# Editing a nanobody against a WYL domain-containing protein

The target is a WYL domain-containing protein from Methanomicrobiaceae.

Target sequence: MHSKICDAIKTKNQIKIIYDGQTRIINPHLIGIHHKSGKKTLRAYQVGGHSNSGKIPDWRMYSIDKISSVSHLDNSFEINQGYNPNDSHMSSIICRV

Starting nanobody, numbered sequentially along the chain: QVQLVESGGGVVQAGGSLRLSCAASGSSFRILKMAWYRQAPGNVRRLVAAIWASDGETNYEDSVRGRFTISRDNAENTVSLQMNSLKPEDTAIYYCNVHYLLAGSSLGEESWGQGTQVTVSS

The two are predicted to dock like this:
């Protein structure tokens, strides 16, 4: 699961994920270990799909264990404004842009 | 850097088939994604098909889905595009594109081929 997302991070490709049963279209930037939960966590800029808050585009964190599928999309992305490569919510970094 | 050698372009009648091939070479690299793009006169270069090295997932432009097949030889770092049921609107320069990591690098790199002409006559 997370290696497929890391490939998309390294190629700066948009992905579609099914997260908690809902479709999200995201620009994946970083996977790390969340400093509180200890779980693998994805930092991404959501550009489409479902949002409970309705605010799109925006930065999100996704628990990898709640992602049921990943599909690579055709579109590439540029690193989004506000990206922090030393994400303060992560105790360690697995991969990033 | 990774060097790309494309082959297989040419002229074919509508309804015909061509197979494009692209081989990646260089020192100590790992392929992440291989793709074909095309550019018709007066248009921007657009994705035709892509294949991901880790799991073989593919993406296709809608207009070629069902007619074109991208495939990869993992051992040879070669990507192919089988183009069936060709139409005059498939006429374009086709470019091989590869994303890769160099050994010891955490940064993704990208290379483009020089392009190969495909012409479909009616």
């Amino acid at each position: 699961m997370h290696s497929k997302i890391c490939d998309a991070i390294k190629t700066k490709n948009q992905i579609k994920i099914i997260y908690d049963g809902q479709t999200r279209i995201i620009n994946p930037h970083l996977i790390g270990i969340h400093h509180k939960s200890g779980k693998k966590t994805l930092r991404a800029y959501q550009v489409g799909g479902h949002s409970n808050s309705g605010k799109i585009p925006d930065w999100r964190m996704y628990s990898i264990d709640k992602i049921s599928s990943v599909s690579h999309l055709d579109n590439s992305f540029e690193i989004n404004q506000g990206y922090n490569p030393n994400d303060s919510h992560m105790s360690s970094i697995i991969c990033r842009v | 850097q990774v060097q790309l050698v494309e082959s297989g372009g040419g002229v074919v009648q509508a309804g015909g088939s061509l197979r494009l091939s692209c081989a990646a070479s260089g020192s100590s690299f790992r392929i992440l994604k291989m793709a074909w793009y095309r550019q018709a006169p007066g248009n921007v270069r657009r994705l035709v098909a892509a294949i991901w090295a880790s799991d073989g997932e593919t993406n296709y432009e809608d207009s070629v889905r069902g007619r074109f097949t991208i495939s990869r030889d993992n051992a040879e770092n070669t990507v192919s595009l089988q183009m069936n049921s060709l139409k005059p609107e498939d006429t374009a320069i086709y470019y091989c594109n590869v994303h890769y990591l160099l050994a010891g690098s955490s940064l993704g790199e990208e290379s483009w081929g020089q392009g190969t002409q495909v012409t479909v006559s009616s």

All structures and binding effects described here are computed, and none has been measured.

## 1. Mutant L32R/W52F/S106A

Problem: The starting nanobody is the first template, meaning the best design so far. How does it fare with L32R/W52F/S106A, one edit in each CDR loop?

Solution: The mutant ranks far worse. In the template, L32 rests on target T11, W52 lies against target T11, N13 and H72, and the backbone of S106 hydrogen-bonds to target K10. The mutant cannot be placed reliably on the target. Adding a charge and shrinking a ring may both disturb the packing around T11, but the effects cannot be separated.

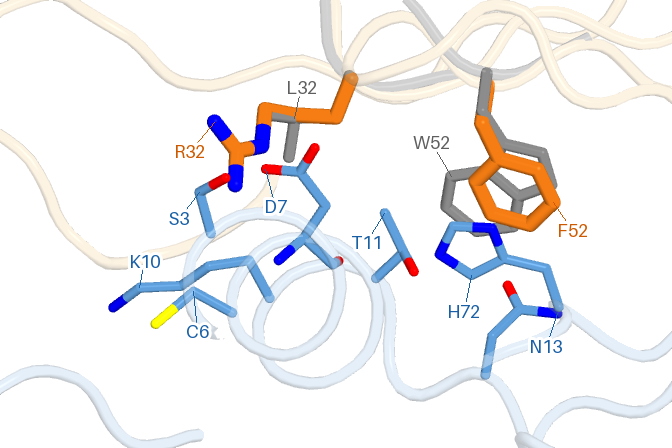
W52F and L32R overlaid on the template's pose near target K10, T11, N13 and H72, with old side chains gray, new ones orange and target residues blue. In every panel, a dashed line is a polar contact in that particular model; a bond that most other predictions lack is treated as absent in the text.

## 2. Mutant W52F/H99Q/L102R

Problem: What happens when W52F in CDR2 is paired with H99Q/L102R in CDR3?

Solution: This combination underperforms badly in silico, and its binding mode is uncertain. The nanobody's W52 and H99 both touch target T11, whereas L102 has no consistent partner. Altering both rings may leave T11 poorly covered, though no individual edit can be blamed from this mutant.

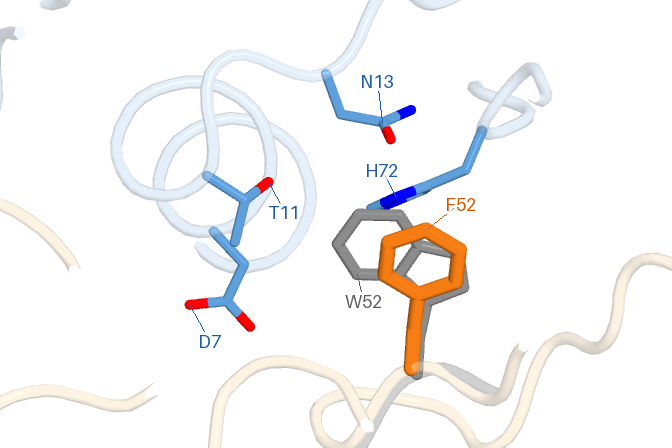
W52F beside target D7, T11, N13 and H72.

## 3. Mutant H99Q

Problem: What does H99Q do by itself?

Solution: It is predicted to diminish binding sharply. The template's H99 sits against target T11, and with glutamine no dependable complex emerges. A flexible amide probably cannot replace the flat imidazole ring as a packing surface. This edit could suffice to explain the previous result.

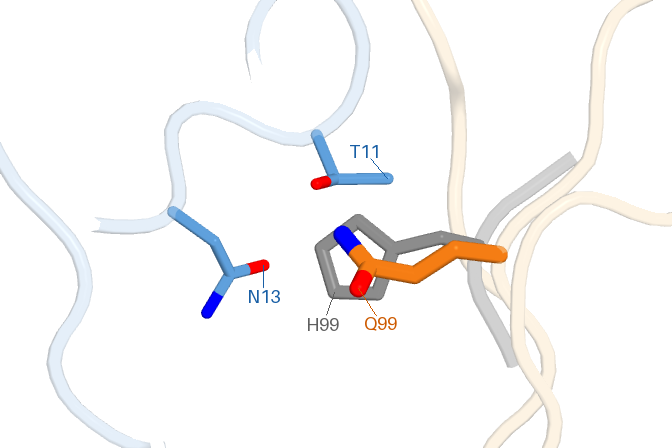
H99Q near target T11 and N13.

## 4. Mutant D55A

Problem: How does the CDR2 edit D55A compare with the template?

Solution: The modelled interface deteriorates severely. The nanobody's D55 packs against target K4 and forms a salt bridge with it. Alanine has neither the charge nor the reach to do so, which plausibly explains why the mutant finds no clear position on the target.

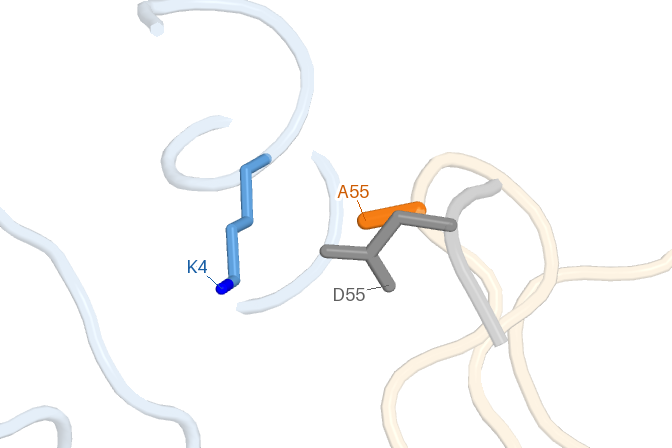
D55A with target K4.

## 5. Mutant E57T

Problem: Also in CDR2, what follows from E57T?

Solution: The mutant comes out far behind in the prediction. In the template, E57 forms a salt bridge with target K4, leans on target H72, and hydrogen-bonds to both that histidine's side chain and its backbone. With threonine, the docking becomes unreliable. A short, neutral side chain seems unable to span the target's helix and neighboring strand as glutamate does.

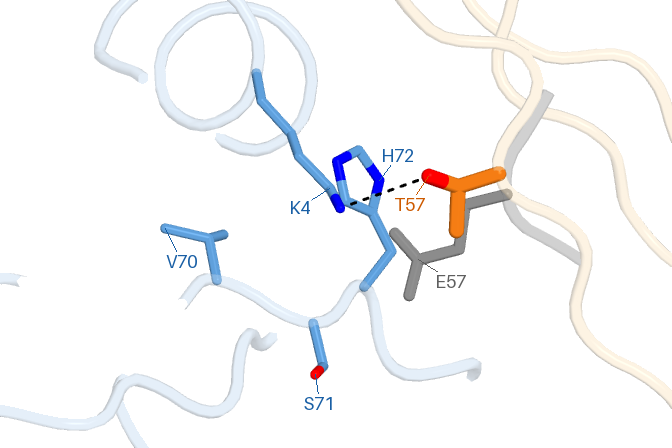
E57T among target K4, S71 and H72.

## 6. Mutant L32D/D55E/N59S

Problem: How does L32D in CDR1 perform together with D55E/N59S in CDR2?

Solution: The trio ranks much worse, with no trustworthy bound structure. It alters the nanobody's L32 against target T11, D55 against target K4, and N59, which hydrogen-bonds to the backbone of target H72. D55E preserves the charge, but with the other edits present, the effect of its extra length is unknown.

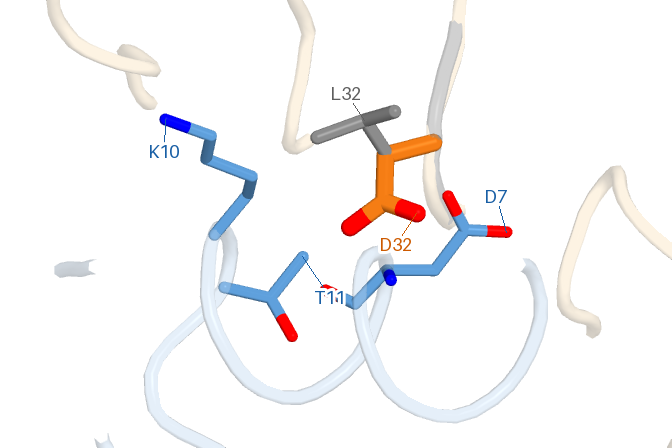
L32D superimposed on the template's pose, with target D7, K10 and T11.

## 7. Mutant L32N/K33W/S54K

Problem: What is the effect of L32N/K33W/S54K, spread over CDR1 and CDR2?

Solution: Predicted binding is greatly diminished. The template packs L32 against target T11 and makes hydrogen bonds from K33 to target N13 and from S54 to target D7. The mutant's placement is unresolved. Lysine could in principle pair with D7, but any benefit may be masked by a polar residue at 32 and a bulky ring at 33.

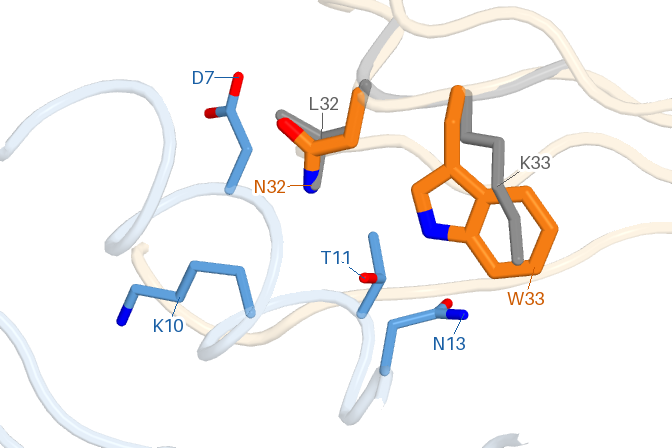
K33W and L32N set on the template's pose, near target T11 and N13.

## 8. Mutant R30W/L32S/N59Y

Problem: Where does R30W/L32S/N59Y, again in CDR1 and CDR2, stand against the template?

Solution: It ranks far worse, and the prediction settles on no convincing arrangement. The nanobody's R30 only grazes target D7, so more may be at stake in L32's contact with target T11 and N59's bond to the target H72 backbone. Serine offers little packing surface and tyrosine needs more room, but neither is tested alone here.

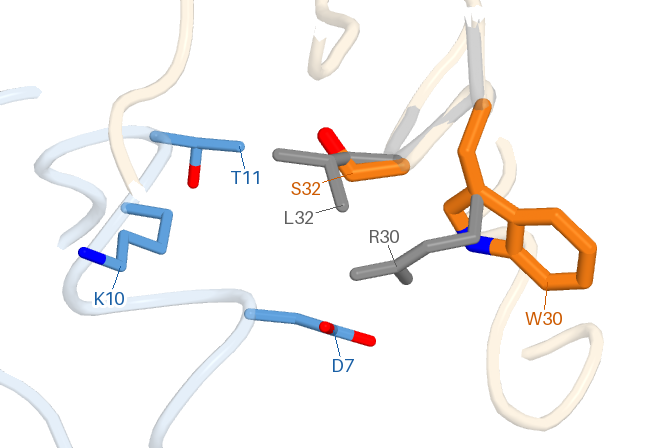
L32S and R30W overlaid on the template's pose, with target D7, K10 and T11.

## 9. Mutant N59L

Problem: What does the single CDR2 edit N59L do?

Solution: The mutant underperforms by a wide margin in silico. The template's N59 hydrogen-bonds to the backbone of target H72, while the leucine version has no well-defined binding mode. Leucine is similar in size but has no polar group, suggesting that this strand needs a hydrogen-bonding partner.

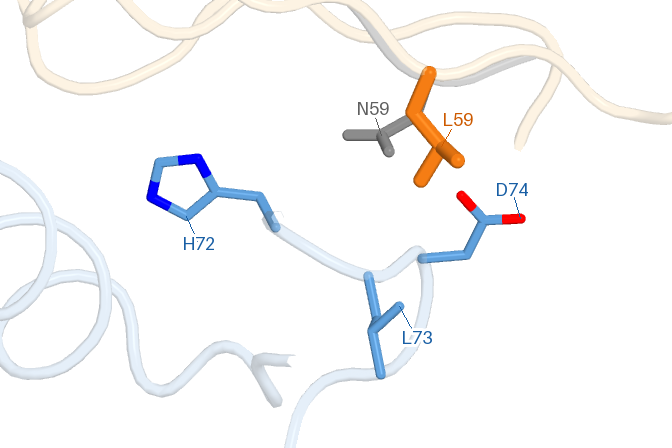
N59L placed on the template's pose beside target H72, L73 and D74.

## 10. Mutant S54D

Problem: How does the template respond to S54D in CDR2?

Solution: The modelled interface deteriorates drastically, leaving the nanobody's position in doubt. Its S54 hydrogen-bonds to target D7. Aspartate would bring one negative charge up to another, so repulsion is a likely cause.

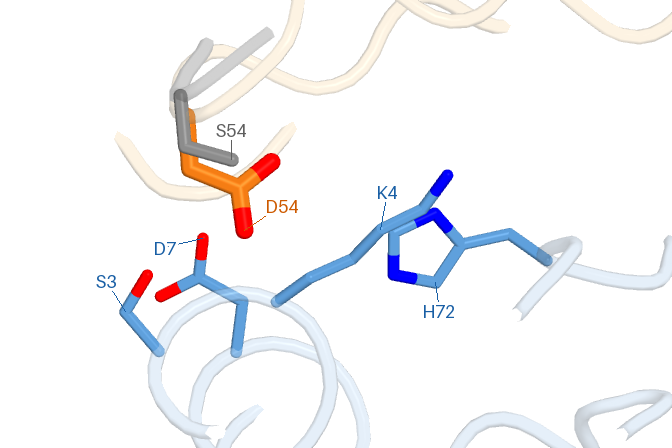
S54D superimposed on the template's pose, near target K4 and D7.

## 11. Mutant D55Y/H99Q/S106E

Problem: What comes of D55Y in CDR2 combined with H99Q/S106E in CDR3?

Solution: The mutant comes out well behind in the prediction and yields no credible complex. The edits affect D55's salt bridge to target K4, H99's packing against target T11 and S106's backbone bond to target K10. H99Q alone causes a large drop, so little can be learned about the other two.

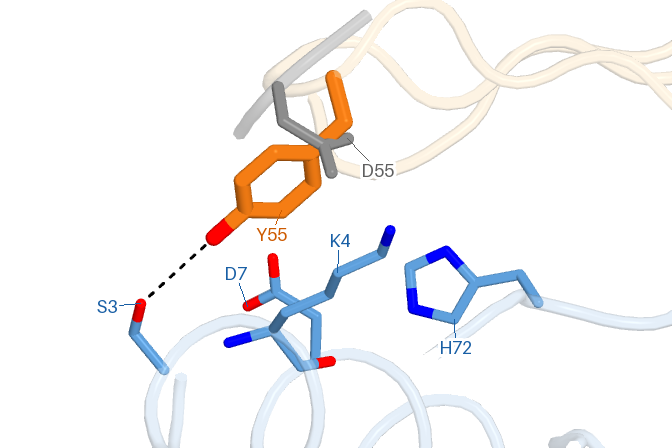
D55Y with target S3, K4, D7 and H72.

## 12. Mutant W52H

Problem: How does W52H in CDR2 fare?

Solution: It ranks better and becomes the template. Tryptophan touches target T11, N13 and H72, whereas the smaller histidine keeps only H72. The nanobody's S54 also loses its hydrogen bond to target D7. These contacts do not explain the gain, but the position evidently accepts a smaller, more polar ring.

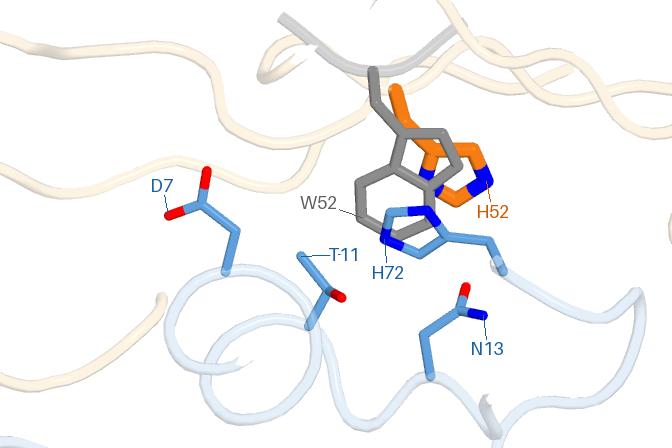
W52H among target D7, T11, N13 and H72.

## 13. Mutant L32D

Problem: With H52 in the template, what does L32D in CDR1 do?

Solution: The edit is predicted to diminish binding heavily. The nanobody's L32 lies against target T11, and with aspartate no reliable docking is found. Threonine's methyl group probably suits a nonpolar neighbor, while a carboxylate is costly to shield from water. This fits every earlier mutant with a polar or charged residue at 32.

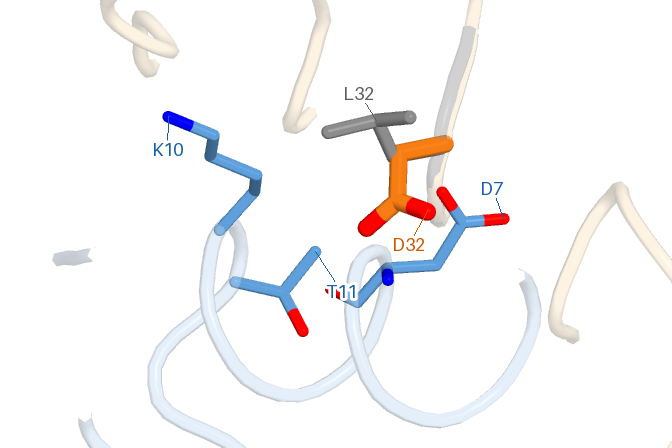
L32D laid over the template's pose, with target D7, K10 and T11.

## 14. Mutant L101D

Problem: What is the outcome of L101D in CDR3?

Solution: The ranking is essentially unchanged, so the template stays. Leucine only brushes target K10, while aspartate packs against it and forms a salt bridge. The nanobody's backbone bond to K10 shifts from S106 to S105, and its L107 meets target R96. However, its R30 now sits near K10, and repulsion between those positive charges may offset the gains.

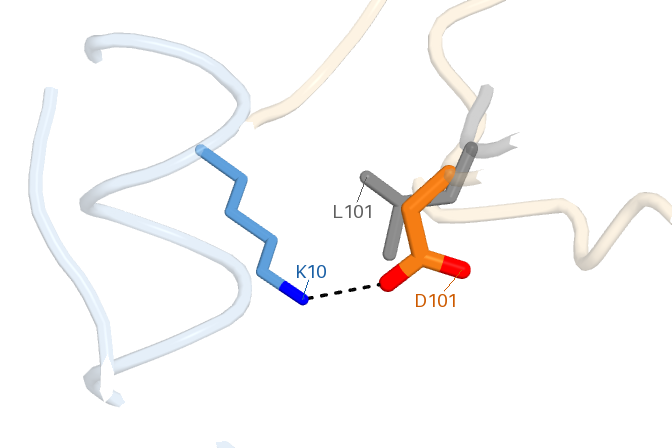
L101D beside target K10.

## 15. Mutant D55Q

Problem: How does D55Q in CDR2 compare with the template?

Solution: It underperforms severely in silico. The template's D55 forms a salt bridge with target K4 and packs against it, but the glutamine mutant cannot be positioned with confidence. Glutamine can still hydrogen-bond, so this result, together with D55A, suggests that the negative charge matters.

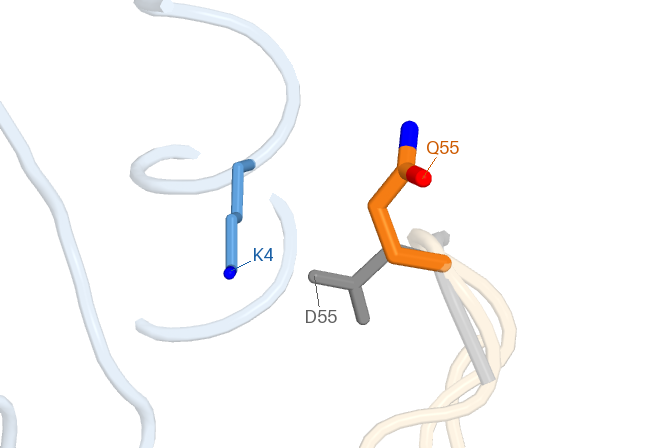
D55Q next to target K4.

## 16. Mutant H52W/S54R/L101D

Problem: What happens with H52W/S54R in CDR2 plus L101D in CDR3?

Solution: The modelled interface improves, and all three edits pass into the template. The restored W52 covers target D7, T11, N13 and H72, where histidine reaches only H72. S54 makes just glancing contacts, but R54 packs against target S3 and K4 and forms a salt bridge with D7. D101 again pairs with target K10, with the nanobody's R30 close by.

Elsewhere in the nanobody, S105 takes over the backbone bond to K10, S106 bonds backbone to backbone with target R96, and E57 loses its packing against target S71. Arginine facing D7 makes chemical sense given the S54D result, but it is not tested alone, so the credit belongs to the combination.

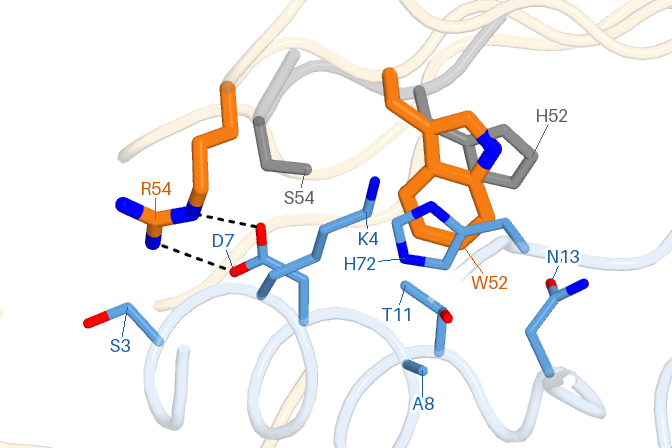
H52W and S54R with target S3, K4, D7, T11, N13 and H72.

## 17. Mutant S106V

Problem: What does S106V in CDR3 do to this template?

Solution: It is predicted to boost binding and is carried forward. Valine keeps serine's backbone hydrogen bond with target R96 and adds packing against target I94 and C95. Its branched, nonpolar side chain favors an extended backbone and probably suits this hydrophobic stretch of strand.

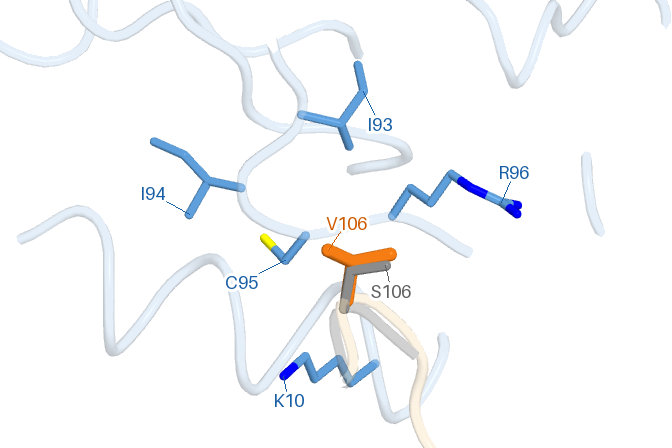
S106V near target I94, C95 and R96.

## 18. Mutant K33S/R54N/N59H

Problem: How does K33S in CDR1 fare alongside R54N/N59H in CDR2?

Solution: The mutant ranks far worse, with no dependable bound arrangement. In the template, K33 touches target T11 and hydrogen-bonds to N13, R54 pairs with target D7, and N59 hydrogen-bonds to target D74 and the H72 backbone. The shorter, neutral residues at 33 and 54 may fall short of their partners, though each edit's share is unknown.

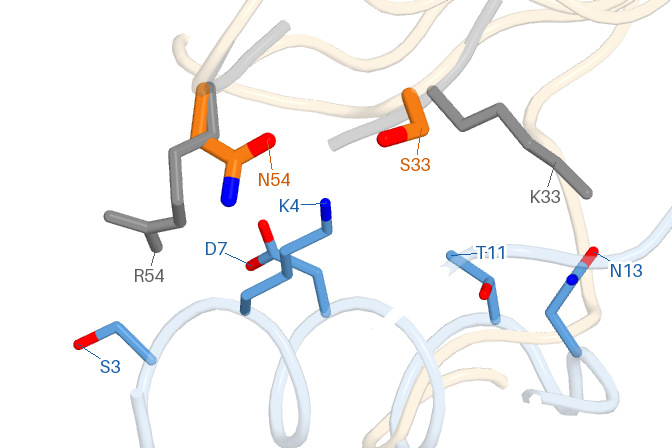
R54N and K33S overlaid on the template's pose, with target D7, T11 and N13.

## 19. Mutant S105V

Problem: What follows from S105V in CDR3?

Solution: This mutant comes out far behind in the prediction. The backbone of S105 hydrogen-bonds to target K10, whereas valine hardly reaches it. The neighboring V106 also loses its packing against target I94 and C95 and its backbone bond to R96. Valine's branching may force a different loop shape, displacing the adjacent residue too.

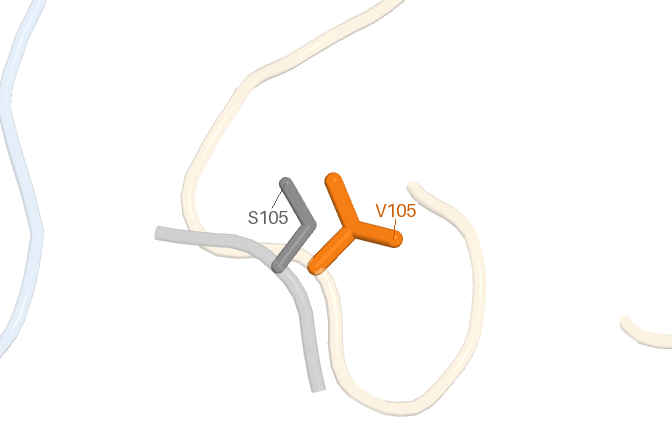
A close-up of S105V.

## The best design

Mutant 17 is the best overall and ranks far better than the start, with a confidently predicted interface. Position 52 is back to tryptophan, so its net edits are S54R/L101D/S106V.

Final sequence: QVQLVESGGGVVQAGGSLRLSCAASGSSFRILKMAWYRQAPGNVRRLVAAIWARDGETNYEDSVRGRFTISRDNAENTVSLQMNSLKPEDTAIYYCNVHYDLAGSVLGEESWGQGTQVTVSS

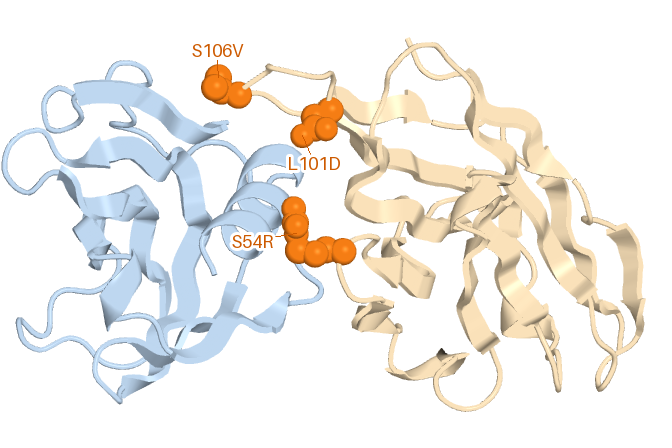
The whole final complex, with the target pale blue, the nanobody pale orange and side chains that differ from the start as orange spheres.

## What this target wants from a binder

The predictions favor matching the charges along the target's first helix. The nanobody's acidic D55 and E57 face target K4, its R54 faces D7, and its D101 faces K10, although D101 brings no clear gain alone.

Around target T11, they favor a nonpolar L32 and the ring of H99, with K33 hydrogen-bonding to target N13. Position 52 accepts tryptophan or histidine against target H72, while E57 and the amide of N59 supply hydrogen bonds to that strand. In CDR3, they favor serine at 105 followed by a hydrophobic V106, which meets target I94 and C95 and pairs with the R96 backbone.

The changes they disfavor are neutralizing the nanobody's 55, trading E57 for a short neutral residue, placing an acid at 32 or 54, swapping H99 for glutamine, making 59 nonpolar and putting valine at 105.